The binder covered a stretch of cysteine dioxygenase from Alteromonadaceae made up of two exposed strand edges and the loops around them. It was a 69-residue minibinder that laid one of its own strands along each edge, pairing backbone to backbone. Nothing was tested at the bench: all structures and changes in binding came from computation.

Target sequence: MTASLHALEDFARQIRGECHNRTPEYAQLQAFGEHLKKICLASNFDLSQFQLAGPGEEFMYPLSEDPAGGPSVYLVSDGVGVNTPPHDHRTWAVIVGLSGIEFHVFYHCADDHIRKVKECAVASGDVLVMTDSDIHAIDATRGIHPTWHVHLYGRSQARLPSFASRCYPTKE

Starting binder: RRLFLDGIKIRYTKTDDGIYVEISFIFDDGSELPEVSVSVSDDESVDVEVEPVEDDDGDFVVEVEVEVE

Predicted structure:
């Protein structure tokens, strides 16, 4: 575990340096995802020390938190039946699937109305990237097992700046 | 002494008009802040910020900000 956490921390430090005062381009976000995937798949991650989320629950565990509020990495479990409101994160995000399967539904917003534009399955080894303007909902209602993911966000979700989310109406 | 965030627990419950969201912060000494609840309506955009903050006595409390448009 120690070697895997060191690699993850080194990766997070590199990302913080590369993103200093700059928003990554989409191609850079994809490269971050492939690198994070390699770290996660090469890891002897002992997930048994973390609690899986129960039905309808989501658990987030900080793995590398930037005390300055920049890019940070979390281990995430979504339980069976999780269905979030459509939302954004006010920052870019990268998700790597470790186990289980869940669906991410993407929306386009115009004039305070959203419409579904695509749906992506995230299973073990899949990489999903989002810009700060992407709106999505997590739909774990079609799976039968809780999931494990690793999430990289462009901003710390826990210490500095505050966790921020915008939720969008689903009715016409 | 400083407490470090060990995890965030979120529960989602479907309601007639939207989704009810419950959030708890768990710290490395096993303590939990009181659960925070936010109702997200199908009909309105909302901005939701939930943050654990340290008060003057060194205890953590949760600040919640909800803006409806």
């Amino acid at each position: 575990m120690t070697a895997s956490l060191h690699a993850l921390e080194d990766f997070a430090r590199q990302i913080r340096g590369e993103c200093h005062n700059r928003t990554p381009e989409y191609a850079q976000l994809q490269a971050f995802g492939e690198h994070l995937k390699k770290i996660c798949l090469a890891s002897n991650f002992d997930l048994s020390q973390f609690q899986l989320a129960g039905p309808g629950e989501e658990f987030m565990y900080p793995l590398s938190e930037d005390p300055a509020g920049g890019p940070s990495v979390y281990l995430v479990s979504d339980g069976v039946g999780v269905n979030t409101p459509p939302h954004d994160h006010r920052t870019w995000a990268v998700i790597v699937g470790l186990s289980g399967i869940e669906f991410h539904v993407f929306y386009h917003c115009a004039d305070d109305h959203i419409r579904k534009v695509k749906e992506c399955a995230v299973a073990s080894g899949d990489v999903l990237v989002m810009t700060d303007s992407d709106i999505h909902a997590i739909d774990a209602t079609r799976g039968i097992h809780p999931t494990w993911h690793v999430h990289l966000y462009g901003r710390s979700q826990a210490r500095l700046p505050s966790f921020a989310s915008r939720c969008y109406p689903t009715k016409e | 002494r400083r407490l470090f965030l060990d995890g965030i627990k979120i529960r989602y419950t479907k309601t007639d008009d939207g989704i009810y969201v419950e959030i708890s912060f768990i710290f490395d000494d096993g303590s939990e802040l009181p659960e925070v609840s936010v109702s997200v309506s199908d009909d309105e955009s909302v901005d939701v910020e939930v943050e654990p903050v340290e008060d003057d006595d060194g205890d953590f409390v949760v600040e919640v900000e909800v803006e409806v448009e």

The binder's first strand paired with target G56, E58 and M60, and its fourth with target F163, S165 and C167. The starting binder served as the current lead until a design improved on it.

The first design carried D6N and D42K. Binder D6 grazed target M60, Y61 and P62, while D42 hydrogen-bonded to target T170 and K171. Predicted binding was essentially unchanged. N6 stayed peripheral, and K42 kept only a backbone bond to T170, suggesting that this loop tolerated even a charge reversal. Neither mutation was kept.

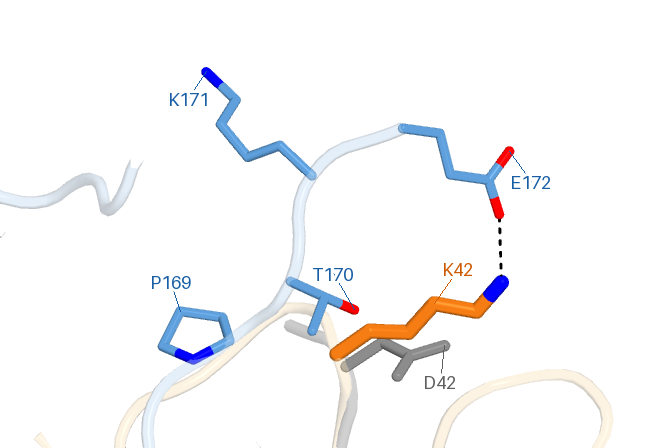
D42K near target T170 and K171, with the old side chain gray, the new one orange and target residues blue. Here and below, any dashes link polar atoms that lie close in one sampled model; only those that persist from model to model count as bonds in the text.

Next came I8Y, S45W and E51S. Binder I8 paired with the backbone of target M60, S45 brushed target C167 to P169, and E51 rested on target S162. This design was predicted to bind more weakly and was dropped. Y8 added a hydrogen bond to the target's A158 backbone, W45 spread over target C109, D112, R166, Y168 and P169, and S51 moved to target R159. These added contacts did not explain the loss, though the large rings may have fitted awkwardly.

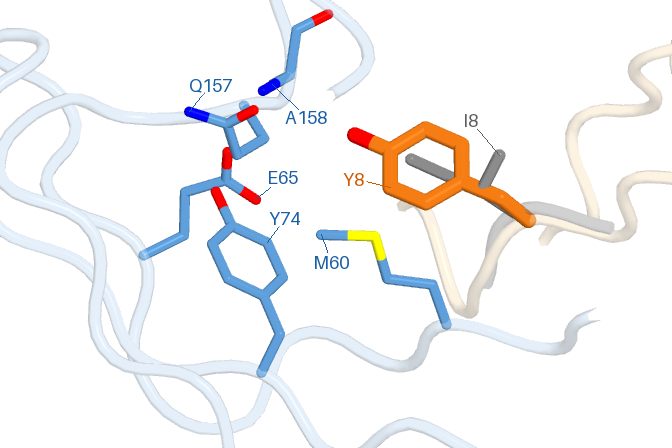
I8Y beside target M60, Q157 and A158.

G7L and S45I replaced two small binder residues that only skimmed the target, G7 near M60 to P62 and S45 near C167 to P169. The pair was predicted to bind far better and became the current lead. L7 lay against target F59, M60 and Y61, and I45 against target D112, R166, Y168 and P169, although binder D42 lost a hydrogen bond to T170. Both new side chains probably buried surface that had been left open, but their shares of the gain could not be separated.

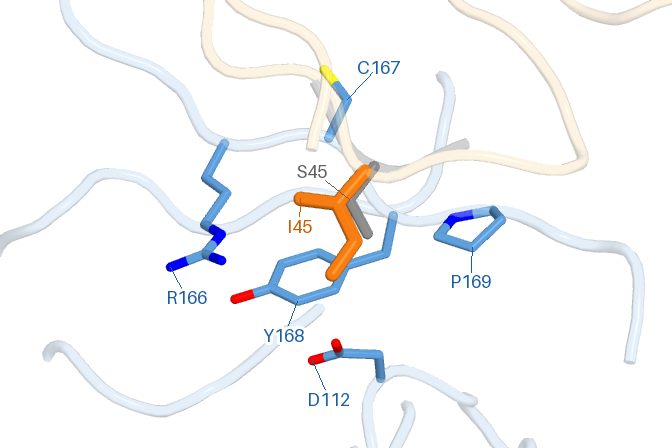
S45I among target D112, R166, Y168 and P169.

V40A and D42E altered a binder valine lying on target P85 and C167 and the aspartate bonded to target T170 and K171. Predicted binding was worse, and the lead stood. A40 reached the same partners with less side chain, and E42 kept only the backbone bond to K171. Binder D43 and E51 also lost contact with target K171 and P161, respectively. Thinner nonpolar packing was one plausible cause.

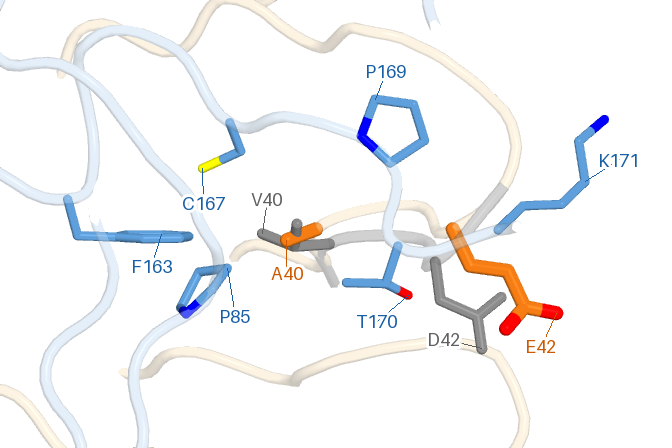
V40A and D42E with target P85, C167, T170 and K171.

In the design with L5K and D43A, the original leucine had touched target A158 and the aspartate target K171. It was predicted to bind far more weakly and was discarded. Neither new residue held a steady contact, and the binder shifted, losing L7's packing on target M60, D47's on target R90 and V48's backbone bond to target S165. The loop residues may have helped hold both strands in place.

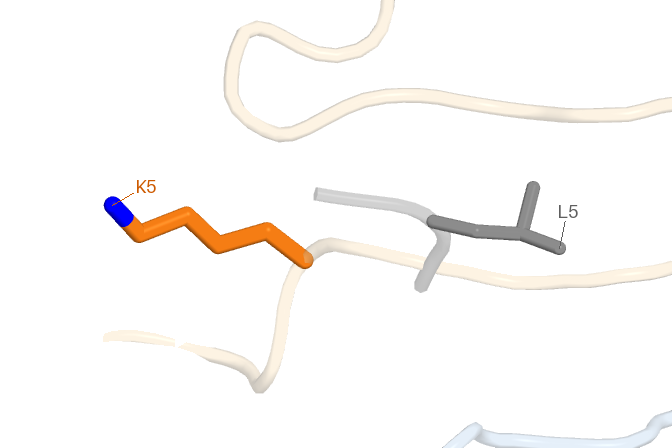
L5K, with the old binder laid onto the new pose.

I10K and D42Q changed positions that bonded through their backbones, I10 to target E58 and D42 to target T170 and K171. The prediction hardly moved, so the lead remained. K10 preserved the strand pairing, which needs no particular side chain, and Q42 made a hydrogen bond to T170.

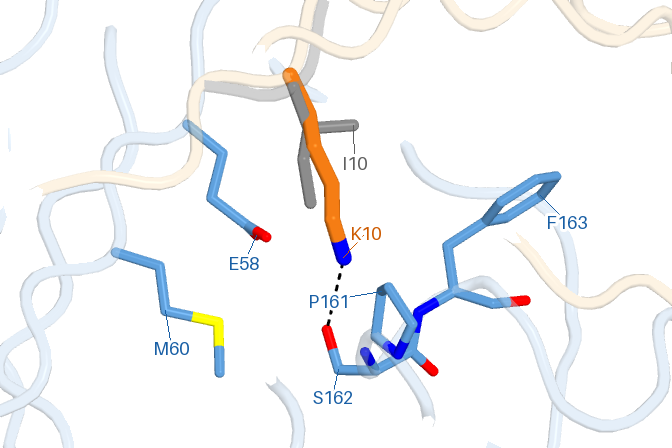
I10K near target E58, M60 and F163.

Another design combined L7M, I8S and V50M. Binder L7 covered target F59 to Y61, I8 paired with target M60 and touched A158, and V50 paired with target F163. It was predicted to bind far worse and was set aside. No reliable placement on the target emerged, so its contacts were unknown. Losing branched nonpolar side chains from both pairing strands could have loosened them.

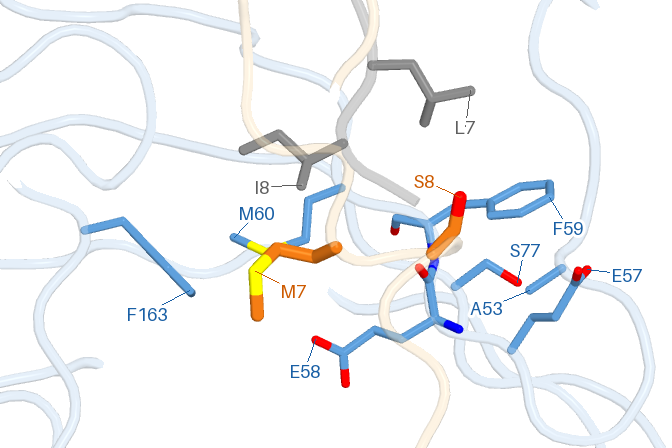
I8S and L7M near target F59 and M60, with the variant laid onto the earlier design's pose.

I45V, D47Q and E51M followed. Binder I45 lay on target D112, R166, Y168 and P169, D47 formed salt bridges with target R90 and R166, and E51 touched target P161 and S162. Binding was predicted to be about the same, leaving the lead in place. V45 retained R166 and P169, Q47 touched R166 without a salt bridge, and M51 kept both neighbors. New packing of binder I10, I23 and V50 on target F163 may have offset the losses.

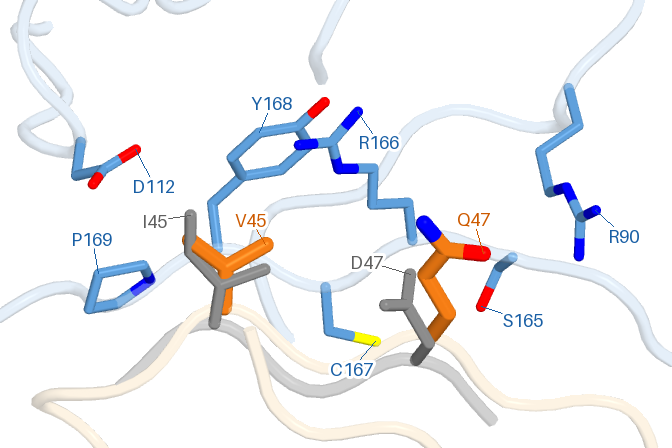
I45V and D47Q near target R90, R166 and P169.

L5Y, I10R and D43E replaced binder residues that met target A158, E58 and K171, respectively. The resulting design was predicted to bind worse and was not kept. Y5 hydrogen-bonded to target E65 and R10 formed a salt bridge with E58, while E43 barely reached K171. The contacts gave no clear cause, but exposed polar interactions often gain little because they compete with water.

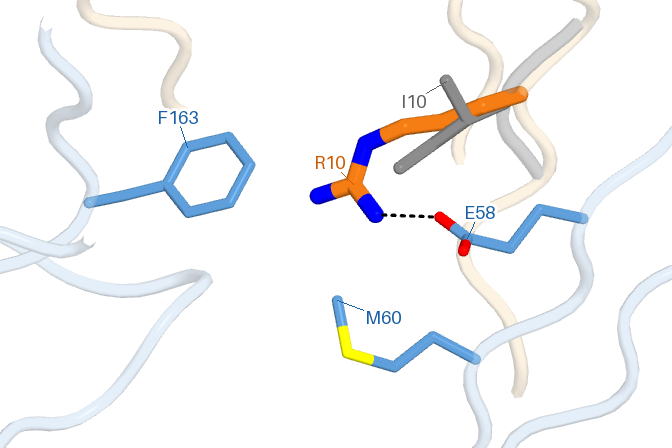
I10R beside target E58, M60 and F163.

D42E, D43N and E44D all fell in the binder loop facing the target's tail, where D42 bonded to T170 and K171, D43 touched K171 and E44 grazed C167 to P169. Predicted binding stayed level, and so the lead was retained. E42 preserved the backbone bonds, while N43 and D44 made only glancing contact. This tolerance of D42E pointed toward V40A as the likelier cause of the earlier loss.

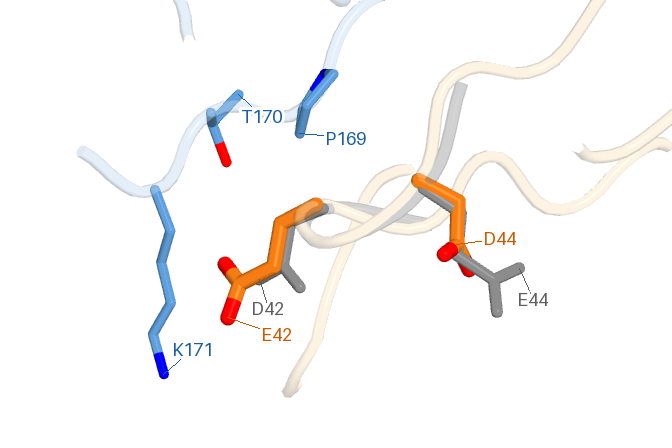
D42E and E44D alongside target P169, T170 and K171.

E44K, E49Y and P52L came next. Binder E44 was peripheral, E49 had a salt bridge to target R90 and touched S162 and A164, and P52 barely met target A158. This design was predicted to bind more tightly and became the current lead. K44 remained peripheral, Y49 lay against R90 and A164, and L52 packed on A158 and bonded to its backbone, while binder L5 left A158. Replacing proline frees a backbone NH and may have extended the strand pairing, and tyrosine suits arginine's flat face, but no mutation was tested alone.

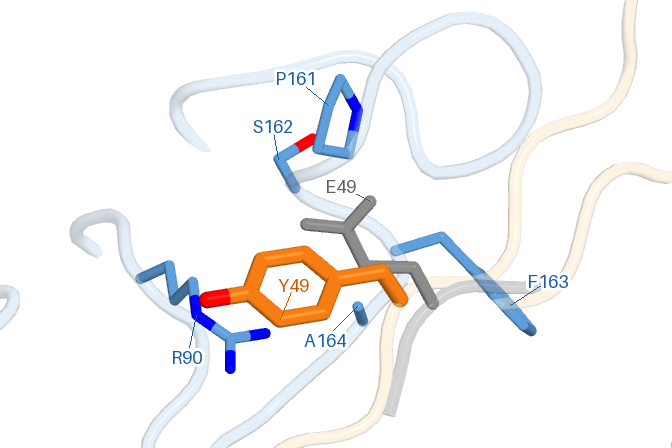
E49Y near target R90, S162 and A164.

I19T and E35S changed one binder residue lying on target T84 and P85 and one with no steady contact. No real difference in binding was predicted, and neither was adopted. T19 kept P85, and S35 stayed clear of the target. A new contact between binder K14 and target N83 may have made up for losing T84.

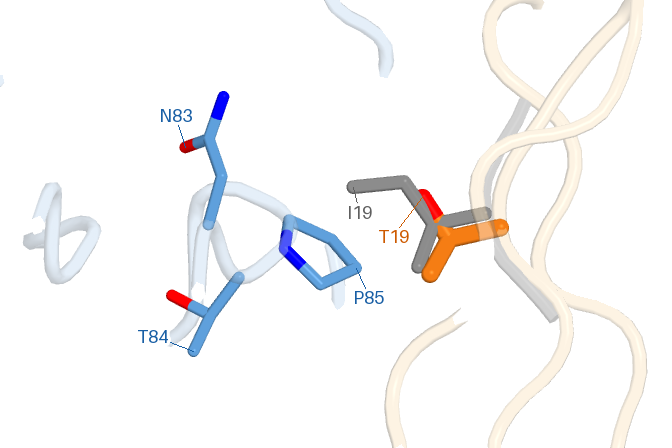
I19T next to target N83, T84 and P85.

Of the residues changed by K9R, S24T and E67K, only binder K9 had a steady partner, target F59. The design was predicted to bind as well as the lead, which stayed. R9 still lay on F59, presumably because either long side chain could cover the ring, and the other two made no lasting contact.

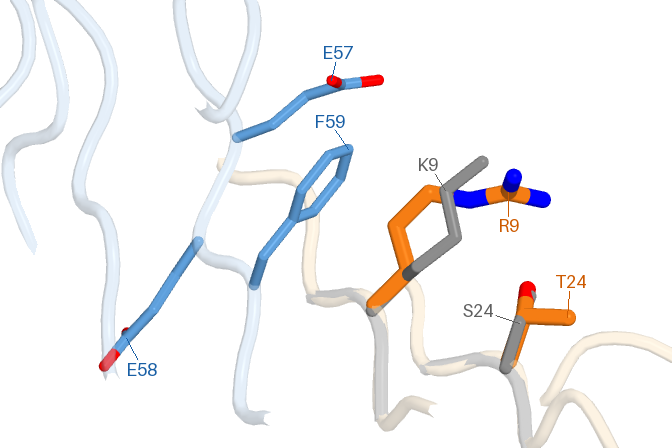
K9R and S24T, shown with target E57, E58 and F59.

D6E and V50I lengthened binder D6, at the fringe of target M60 to P62, and V50, which rested on target F163. Predicted binding again held steady, and the lead did not change. Both kept the same neighbors, so the extra carbons apparently found little more to bury.

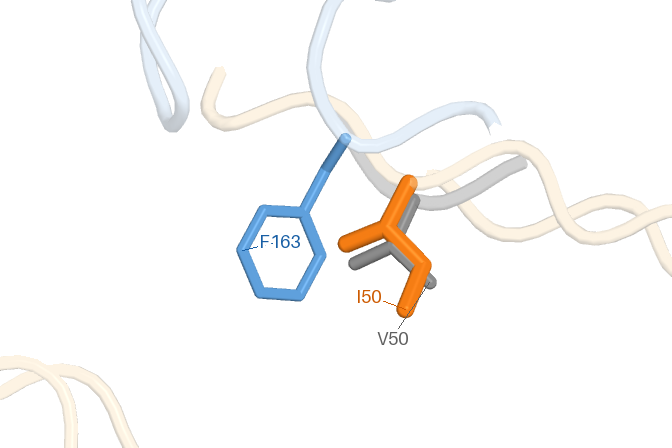
V50I against target F163.

L7F, I10L and Y12H all lay in the binder's first strand. L7 covered target F59 to Y61, I10 touched target F163, and Y12 hydrogen-bonded to target E58 while packing on V82, T84 and P85. This combination was predicted to bind more weakly and was passed over. F7 lost M60, L10 traded F163 for M60, and H12 lost E58, V82 and P85. The backbone pairing at positions 10 and 12 survived, which suggested poorer side-chain fit as the cause.

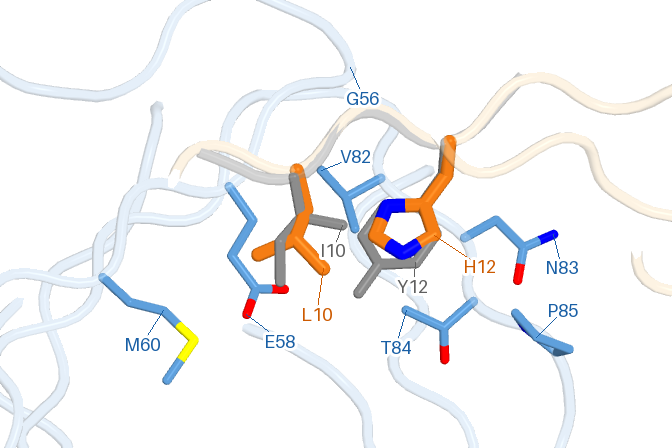
Y12H and I10L among target E58, M60, V82, T84 and P85.

L5K was then paired with K44R. In the current lead, binder L5 rested on target P62 and K44 skimmed target C167 to P169. Far weaker binding was predicted, and the design was rejected. K5 barely reached P62, R44 had no steady partner, and binder L7, I19 and D42 lost contacts with target M60, T84 and T170, respectively. Both designs containing L5K had fallen sharply and lost L7's contact with M60, implicating the lysine without isolating it.

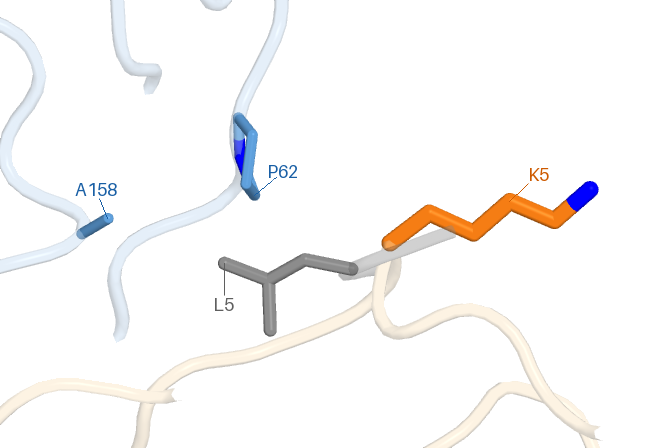
L5K near target P62 and A158.

The best design overall carried G7L, E44K, S45I, E49Y and P52L. It had a confidently modelled interface and was predicted to bind far better than the starting binder.

Its sequence: RRLFLDLIKIRYTKTDDGIYVEISFIFDDGSELPEVSVSVSDDKIVDVYVELVEDDDGDFVVEVEVEVE

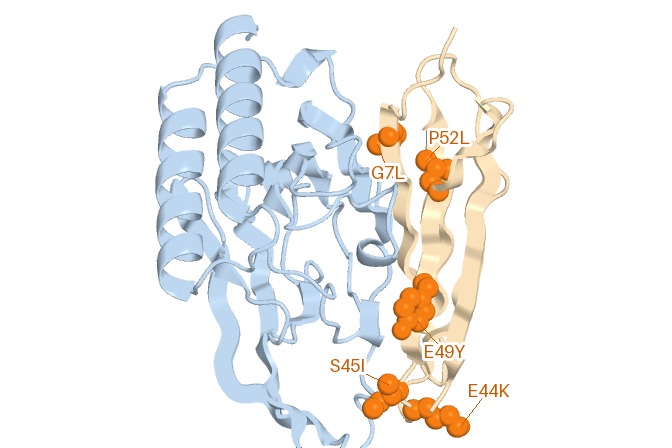
The final complex, with the target pale blue, the binder pale orange and side chains that differ from the start as orange spheres.

For this target, the predictions favored backbone pairing along both strand edges, through binder positions 8, 10 and 12 on one side and 46, 48 and 52 on the other, reinforced by well-fitting nonpolar side chains. They favored leucine at 7 over target F59 to Y61, isoleucine or valine at 45 against target R166 and P169, and valine or isoleucine at 50 on target F163. Tyrosine at 49 beside target R90 and leucine at 52 on target A158 were favored together. Binder L5, I8, Y12 and V40 appeared worth preserving, whereas positions 6 and 42 accepted varied polar residues. The changes to avoid, all judged in combination with others, were lysine at 5 above all, shrinking 8, 12 or 40, and placing bulky aromatic rings at 5, 7, 8 or 45.